A binder for this site on the DUF1904 domain-containing protein, from an unclassified Catenovulum, had to recognize a chemically mixed surface. Its helices and adjoining loops displayed glutamates, which are costly to strip of water, beside small side chains, proline and tyrosine, which offer surfaces for packing. The binder was an antibody Fv, numbered here sequentially along each chain. All structures and binding outcomes below were computed, and none was measured.

Target: MPHLRLYAVSEAVAETLSETLLPELAQLTQSPLEDYNIQLIQSQFYQAGQKSQGNPQVEVLWFERALHIQNKCAKAITNALLPYYENTDIQVAFTVIGHKQYYINGEHF

Starting Fv: VH: EVQLQQSGAELVRPGASVKLSCTASGFTFTDYFMHWVKQRPEQGLEWIGRIYPKLGTTRYAPKFQDKATITADTSSNTAYLQLSSLTSEDTAVYYCTRGPEENLLSLGYWGQGTTLTVSS VL: DIQMTQTTSSLSASLGDRVTISCRASQDIGKNLNWYQQKPDGTVKLLIYYANKLQSGVPSRFSGSGSGTDYSLTISNLEQEDIATYFCQQDDKFPFTFGGGTKLEIK

Here is the predicted structure of the unmutated complex.
């Protein structure tokens, strides 16, 4: 972990960001790159009774970091998406998971 | 000004290899994806693959996975397309391209093209 | 792979006409569609990206529209310099794929 869940972005963008954004985030958090992945979430958005494309959204599931690190990560994620989705609201949210709530092969951290 | 200058026309024999070049100027080479595109009159345009010069990482269309090798030399701002085991089906014009801005996927700037002829 | 189809391979029009070129994707590509112009001398340039966004330096008589699987390039007030082949291309998924092209001629 971290897991980056991407909504309302293309498969090509998600794949590209796995090569460009994830290394930057790993460096900002001083964490191994192999801890990071992108999960593209296929979803349908609705607004005002109609289907919509939605805005690009990124949910970061991670162990808590200091706020200044979190701010740098949010900015890096936003800047990475901005060229693809100009004139949209790029949304970034962090979901903190406790070490005892995250299990790999039946064992928690 | 963004410029992509490609190497000159090539005439090669079947079974050989060739390395085409694309020299970039007017931008920070390592910040942009560089792509290669093949064009045959009756086959249209085919995306071969791309390289991210900052990391040296590549992505290929499955059709070209065993045919093409894309590399970059950051000291000379040059991307390369190497084609192996050449056949008549490799006869085409080959373009290098760069995105219009950093991290954009569209093919914003195109080189002039290199004609490759594979003839026995 | 996503197939891109331009059913019209060639098109003739008069100077000053409004021309529409169509492109269809084999699946929803979410406006991840680009339009390119290739002049007779082989010169290629990007016209439209993300279905309807005009590339810098491209005349405003070019416009793009569409969503889902169906897309169009419109050229208003056709000029002599617009003699070219026009290609659509999706960048929703790798590998990127192109339509077969529509050759535009001035009659």
């Amino acid at each position: 972990m971290p897991h980056l869940r991407l909504y309302a972005v293309s498969e090509a963008v998600a794949e590209t960001l796995s090569e460009t954004l994830l290394p930057e985030l790993a460096q900002l958090t001083q964490s191994p790159l192999e801890d990071y992945n992108i999960q593209l979430i296929q979803s349908q958005f609705y607004q005002a009774g109609q289907k919509s494309q939605g805005n690009p959204q990124v949910e970061v599931l991670w162990f808590e970091r200091a706020l200044h690190i979190q701010n740098k990560c949010a900015k890096a994620i936003t800047n990475a998406l901005l060229p693809y989705y100009e004139n949209t609201d790029i949304q970034v949210a962090f979901t903190v998971i406790g070490h005892k709530q995250y299990y790999i092969n039946g064992e928690h951290f | 000004e963004v410029q992509l200058q490609q190497s000159g026309a090539e005439l090669v024999r079947p079974g050989a290899s060739v390395k085409l070049s694309c020299t970039a100027s007017g931008f920070t080479f390592t910040d942009y994806f560089m792509h290669w595109v093949k064009q045959r009159p009756e086959q249209g345009l085919e995306w071969i693959g791309r390289i991210y010069p900052k990391l040296g990482t590549t992505r290929y269309a499955p059709k070209f996975q065993d045919k093409a090798t894309i590399t970059a030399d950051t000291s000379s701002n040059t991307a390369y397309l190497q084609l192996s085991s050449l056949t008549s089906e490799d006869t085409a014009v080959y373009y290098c391209t760069r995105g219009p801005e950093e991290n954009l996927l569209s093919l914003g700037y195109w080189g002039q093209g290199t004609t490759l002829t594979v003839s026995s | 792979d996503i197939q891109m189809t331009q059913t019209t391979s060639s098109l003739s029009a008069s100077l000053g006409d409004r021309v529409t070129i169509s492109c269809r994707a084999s699946q929803d590509i979410g406006k991840n569609l680009n339009w390119y112009q290739q002049k007779p001398d082989g010169t290629v340039k990007l016209l439209i990206y993300y279905a309807n966004k005009l590339q810098s330096g491209v005349p405003s008589r070019f416009s793009g529209s569409g969503s889902g699987t169906d897309y169009s390039l419109t050229i208003s007030n056709l000029e002599q310099e617009d003699i070219a082949t026009y290609f659509c291309q999706q960048d929703d998924k790798f590998p990127f794929t192109f339509g077969g092209g529509t050759k535009l001629e001035i009659k």

In the starting model, heavy Arg50 and Arg59 formed salt bridges with target Glu19 and Glu15, respectively. Heavy CDR-H3 lay against target Pro83 and Tyr84, while light CDR-L3 met target Glu11, Ala12 and Glu15. Each variant was compared with its parent, the best design up to that point.

Mutating light aspartate 92 to phenylalanine, in CDR-L3, left the ranking about level. The aspartate had made a backbone-to-backbone hydrogen bond with target Ala12. Phenylalanine kept it, added another to target Glu11, and packed against target Ser10 and Glu11. These extra contacts brought no evident advantage, and the parent was retained.

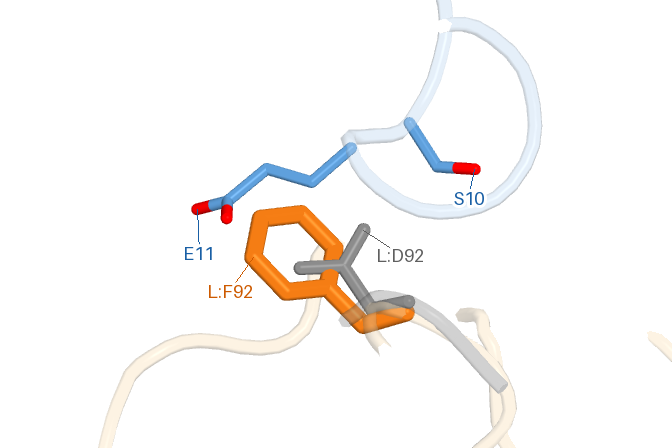
Light aspartate 92 to phenylalanine beside target Ser10 and Glu11, with the old side chain gray, the new one orange and target residues blue. Throughout, dashed lines are the polar contacts of just the one model drawn; some don't hold up in repeat predictions, and the text doesn't count them.

Light phenylalanine 94 to leucine, in the same loop, ranked worse. The ring had rested against target Ala12 and Glu15, whereas the leucine variant could not be placed reliably on the target. A smaller, branched side chain may have been a poor substitute for the flat aromatic face.

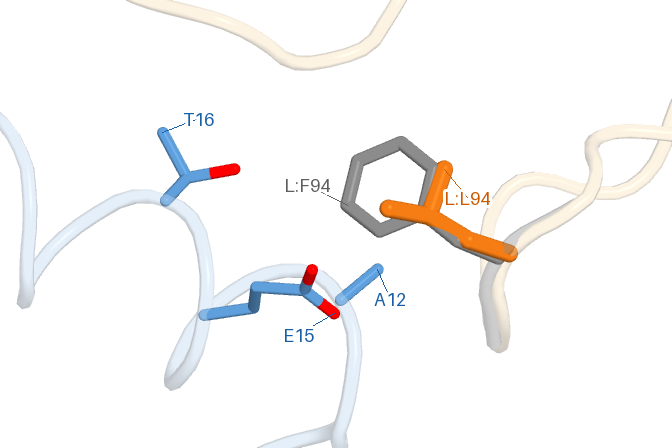
Light phenylalanine 94 to leucine, with target Ala12, Glu15 and Thr16.

Light phenylalanine 94 to proline also scored below the parent. Its binding geometry was likewise uncertain. Proline removed the ring that had covered target Ala12 and Glu15 and restricted the backbone, and either change could have mattered.

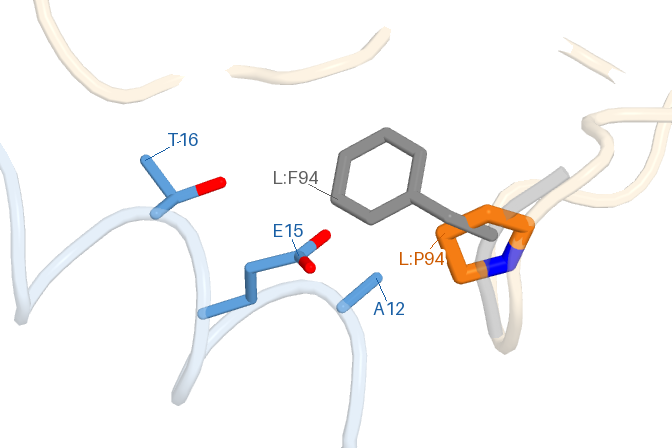
Light phenylalanine 94 to proline, near target Ala12, Glu15 and Thr16.

Changing light glycine 30 to isoleucine, in CDR-L1, was predicted to impair binding. The glycine had no consistent target contact, and the variant gave no dependable model of the complex. Contacts therefore offered no explanation, although a β-branched residue can disfavor loop conformations open to glycine.

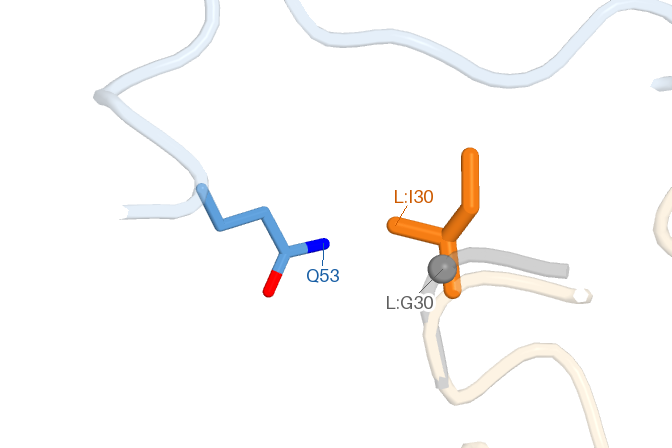
Light glycine 30 to isoleucine, shown with target Gln53.

Heavy leucine 104 to glycine, in CDR-H3, ranked far higher and became the parent. Leucine had packed against target Pro83 and Tyr84, which glycine only grazed. Elsewhere, heavy Arg50 gained a hydrogen bond to target Thr16, and heavy Leu55 settled against target Glu19. Removing bulk, or freeing the backbone, may have let the rest of the heavy chain sit better on the helix.

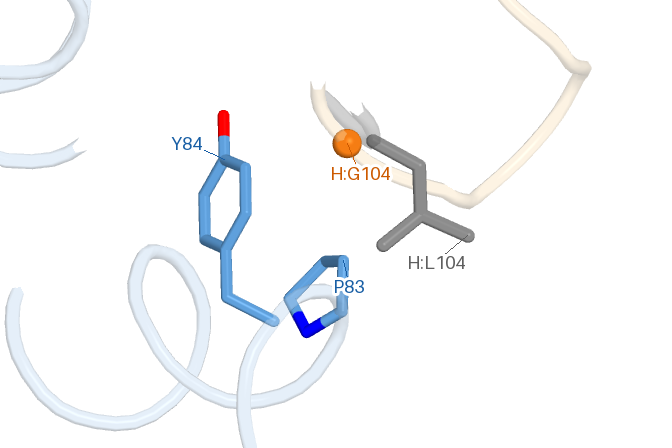
Heavy leucine 104 to glycine, opposite target Pro83 and Tyr84.

With heavy tyrosine 52 changed to tryptophan, in CDR-H2, the design ranked lower. Both rings packed against target Glu19 and Thr20, but nearby heavy Leu55 lost its contact with that glutamate. The larger indole apparently disturbed its neighbor without reaching anything new.

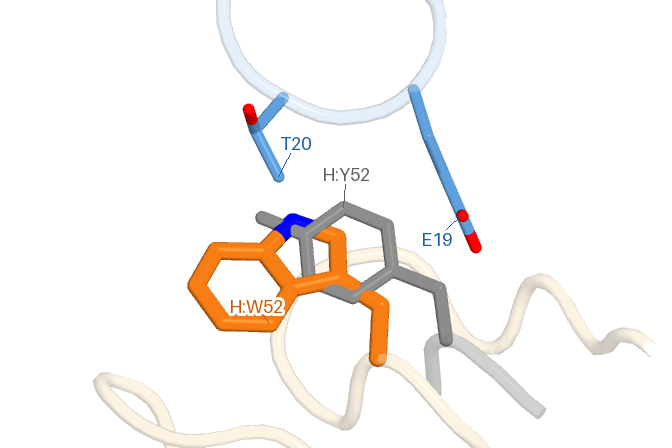
Heavy tyrosine 52 to tryptophan, with target Glu19 and Thr20.

Light phenylalanine 94 to leucine, now tested alongside heavy Gly104, again ranked worse. This time the model showed what changed: leucine still touched target Glu15 but no longer packed on target Ala12, and heavy Arg59 lost its own packing against Glu15. The phenyl ring thus seemed both to cover the alanine and to support a contact made by the other chain.

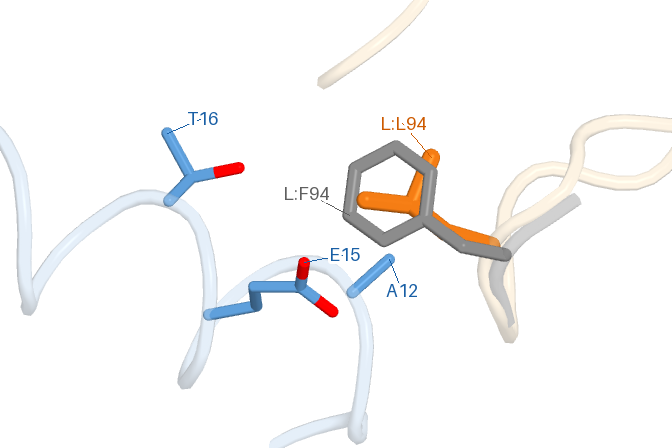
Light phenylalanine 94 to leucine in the heavy Gly104 background, with target Ala12, Glu15 and Thr16.

Light aspartate 92 to tryptophan scored below the parent. The backbone hydrogen bonds to target Glu11 and Ala12 persisted, and the indole added packing against target Ser10, so the contacts did not account for the decline. Neither aromatic residue tried here had helped, which suggested that this position served mainly through its backbone.

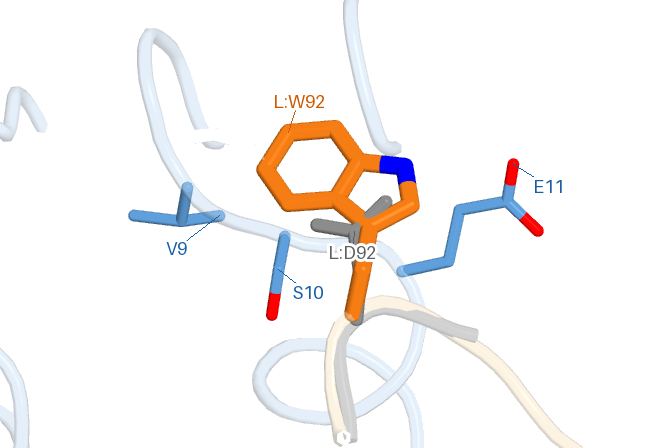
Light aspartate 92 to tryptophan, near target Val9, Ser10 and Glu11.

One variant combined heavy proline 100 to glycine, heavy glycine 104 to serine and light asparagine 32 to phenylalanine, and it was predicted to improve binding. Heavy position 100 made no lasting target contact before or after. Heavy Ser104 hydrogen-bonded to target Tyr84, where glycine had been only marginally in touch. In CDR-L1, light Asn32 had merely brushed target Ser10, but the phenylalanine packed against target Ser10, Val13, Tyr84 and Tyr85, a largely nonpolar patch suited to a ring.

Light Tyr50 and Lys53 also gained packing, on target Tyr84 and Glu86 respectively. Heavy Leu105 lost contact with target Val13, and light Asp92 lost its backbone bond to target Glu11. All three mutations were carried forward, and none could be credited alone.

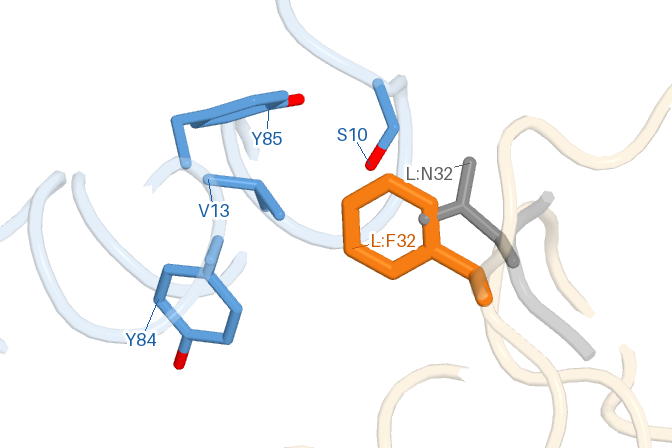
Light asparagine 32 to phenylalanine, among target Ser10, Val13, Tyr84 and Tyr85.

Heavy arginine 50 to tryptophan, in CDR-H2, ranked far worse. The arginine had joined a salt bridge with target Glu19 to a hydrogen bond with target Thr16, and without it no convincing binding mode emerged. An indole has neither the positive charge nor the flexible reach that this pairing probably required.

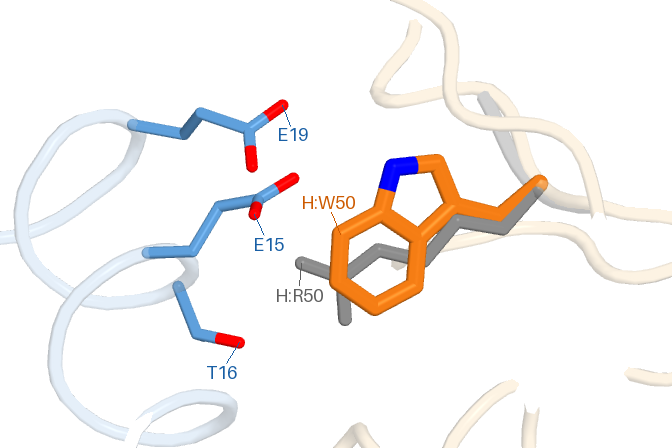
Heavy arginine 50 to tryptophan, laid onto the parent's pose beside target Glu15, Thr16 and Glu19.

Mutation of heavy glutamate 101 to proline, in CDR-H3, ranked better and was kept. The glutamate had found no regular partner on the target, whereas proline packed against target Pro83. Heavy Leu105 regained target Val13, and light Lys93 formed a salt bridge with target Glu11. In exchange, target Tyr84 lost packing from heavy Asn103 and light Phe32, and a hydrogen bond from heavy Ser104. Proline may have helped by stiffening the loop, by adding nonpolar contact, or by removing a negative charge near an acidic surface.

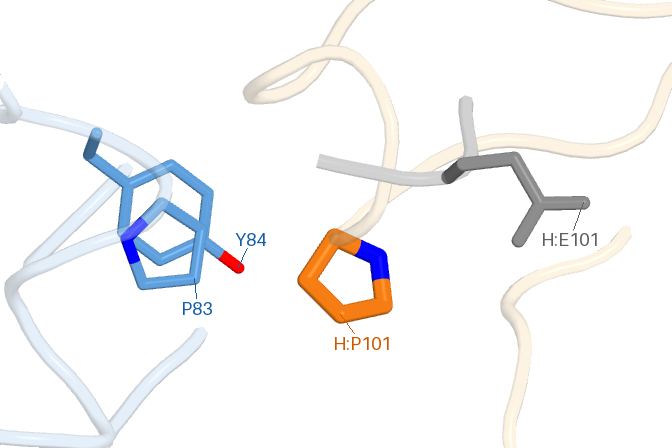
Heavy glutamate 101 to proline near target Pro83 and Tyr84, with the old binder laid onto the new pose.

Heavy arginine 50 to glutamine scored far below the parent. As with tryptophan, the Fv could not be positioned with any certainty. Glutamine can donate hydrogen bonds, but it is shorter and neutral, so polarity alone seemed insufficient to replace the arginine's hold on target Thr16 and Glu19.

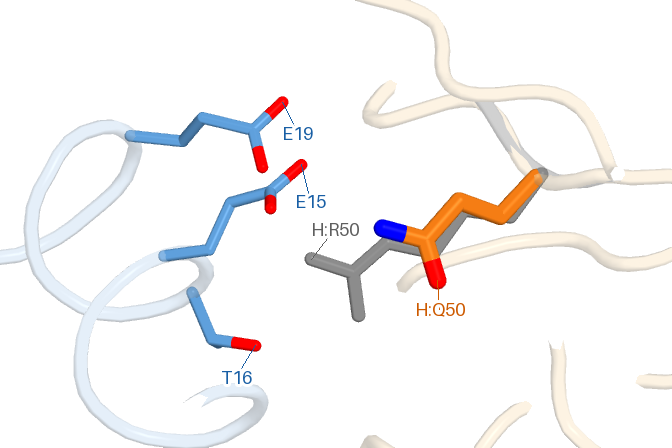
Heavy arginine 50 to glutamine, superimposed on the parent's pose with target Glu15, Thr16 and Glu19.

Heavy leucine 55 to phenylalanine, in CDR-H2, was predicted to impair binding severely. Leucine had lain against target Glu19, while the ring met target Pro23 instead. The contact of heavy Leu105 with target Val13 and the salt bridge from light Lys93 to target Glu11 both disappeared. Such distant losses suggested that the larger residue had shifted the whole Fv.

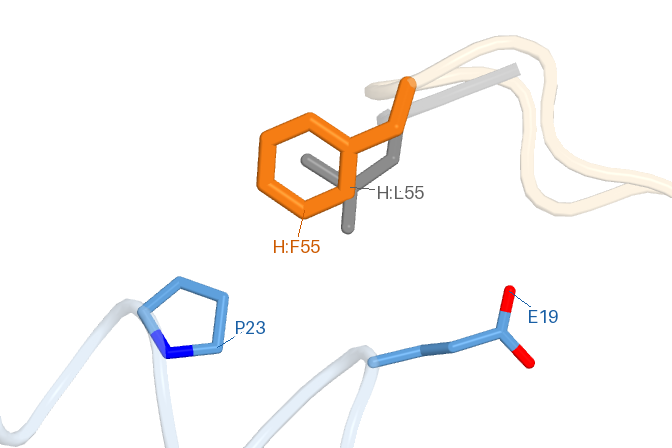
Heavy leucine 55 to phenylalanine, with target Glu19 and Pro23.

Changing heavy phenylalanine 33 to arginine, in CDR-H1, gave a much lower rank. Packing across target Thr16, Glu19 and Thr20 was traded for a salt bridge with Glu19. Heavy Arg50 gained a salt bridge to target Glu15 but lost its hydrogen bond to Thr16, and light Lys93 lost its salt bridge to target Glu11. Heavy Asn103 and Ser104 gained backbone hydrogen bonds to target Tyr84. The new polar contacts apparently could not repay the loss of a ring fitted against the helix.

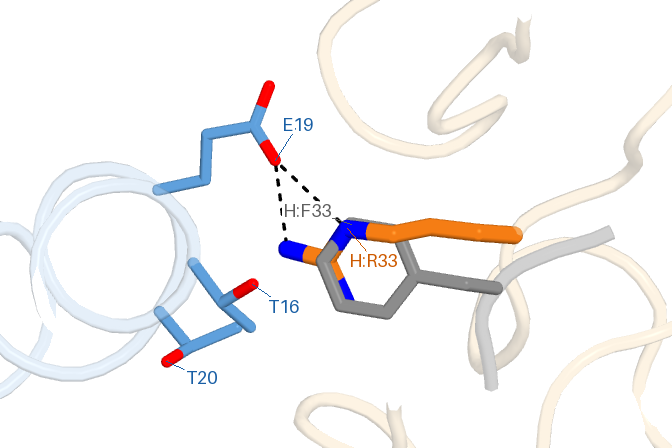
Heavy phenylalanine 33 to arginine, facing target Thr16, Glu19 and Thr20.

Light phenylalanine 94 to lysine ranked far below the parent. No trustworthy complex was obtained, even though target Glu15 offered a possible charge partner. Together with the leucine and proline results, this pointed to a need for aromatic packing over target Ala12 and Glu15.

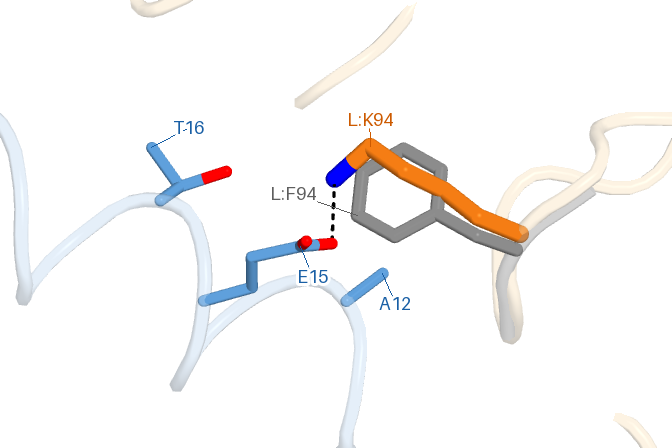
Light phenylalanine 94 to lysine, beside target Ala12, Glu15 and Thr16.

Light tyrosine 50 to glutamine, in CDR-L2, scored above the parent and replaced it. The tyrosine had by then only skimmed target Tyr84 and Tyr85, and glutamine kept just a faint contact with Tyr84. No new interaction explained the gain, though shedding a bulky, little-used ring may have eased the fit.

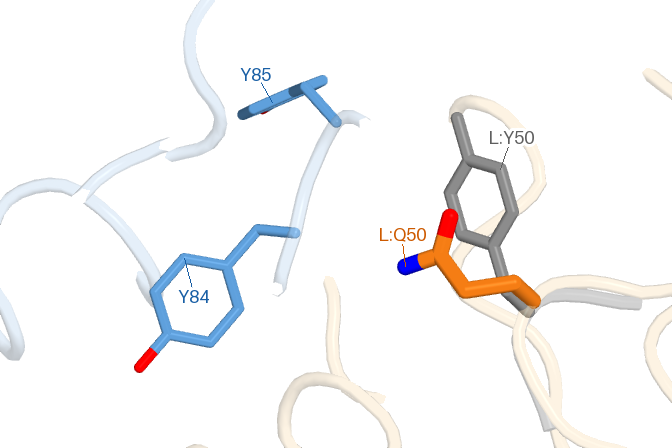
Light tyrosine 50 to glutamine, with target Tyr84 and Tyr85.

Heavy leucine 105 to aspartate, in CDR-H3, ranked much worse. Leucine had nestled among target Ala12, Val13, Thr16 and Tyr84, and the variant had no well-defined placement. A carboxylate in that largely nonpolar niche would probably have given up its water with little compensation.

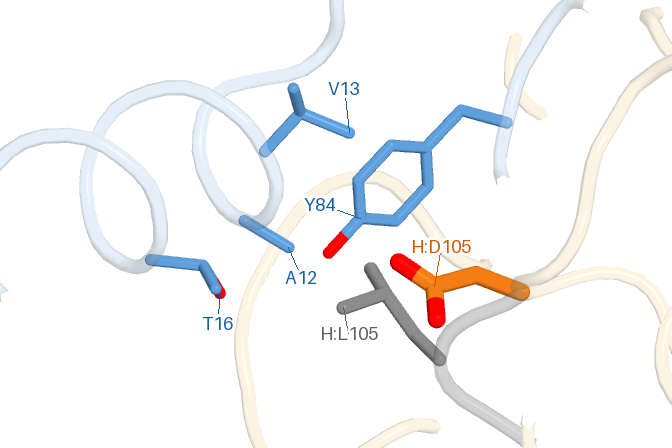
Heavy leucine 105 to aspartate, amid target Ala12, Val13, Thr16 and Tyr84.

The best design overall carried heavy Gly100, Pro101 and Ser104 with light Phe32 and Gln50. It ranked far above the starting Fv, and its interface was predicted with confidence.

Final Fv: VH: EVQLQQSGAELVRPGASVKLSCTASGFTFTDYFMHWVKQRPEQGLEWIGRIYPKLGTTRYAPKFQDKATITADTSSNTAYLQLSSLTSEDTAVYYCTRGGPENSLSLGYWGQGTTLTVSS VL: DIQMTQTTSSLSASLGDRVTISCRASQDIGKFLNWYQQKPDGTVKLLIYQANKLQSGVPSRFSGSGSGTDYSLTISNLEQEDIATYFCQQDDKFPFTFGGGTKLEIK

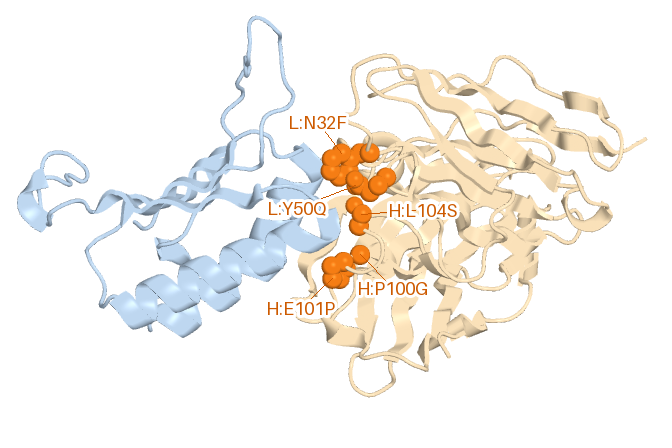
The final complex, with the target pale blue, the binder pale orange and side chains that differ from the start as orange spheres.

The predictions favored a binder that combined close nonpolar packing with precisely placed positive charges. On the heavy chain, that meant Phe33 and Tyr52 against the helix around target Glu19 and Thr20, Leu55 beside Glu19, and Leu105 in the niche bounded by target Ala12, Val13, Thr16 and Tyr84. Heavy Arg50 was needed to engage target Thr16 and Glu19. On the light chain, Phe94 was preferred over target Ala12 and Glu15, and Phe32, never tested alone, covered target Ser10, Val13 and Tyr85. Heavy Arg59, light Lys93 and light Lys53 paired with target Glu15, Glu11 and Glu86, respectively, although these positions were not varied.

Near target Pro83 and Tyr84, the models preferred less bulk: proline at heavy 101, a small residue at heavy 104 and glutamine at light 50. They disfavored larger rings at heavy 52 and 55, tryptophan at light 92, isoleucine at light 30, and neutral replacements for heavy Arg50. They also strongly disfavored charges in place of the packing residues at heavy 33, heavy 105 and light 94, even where a target glutamate lay within reach.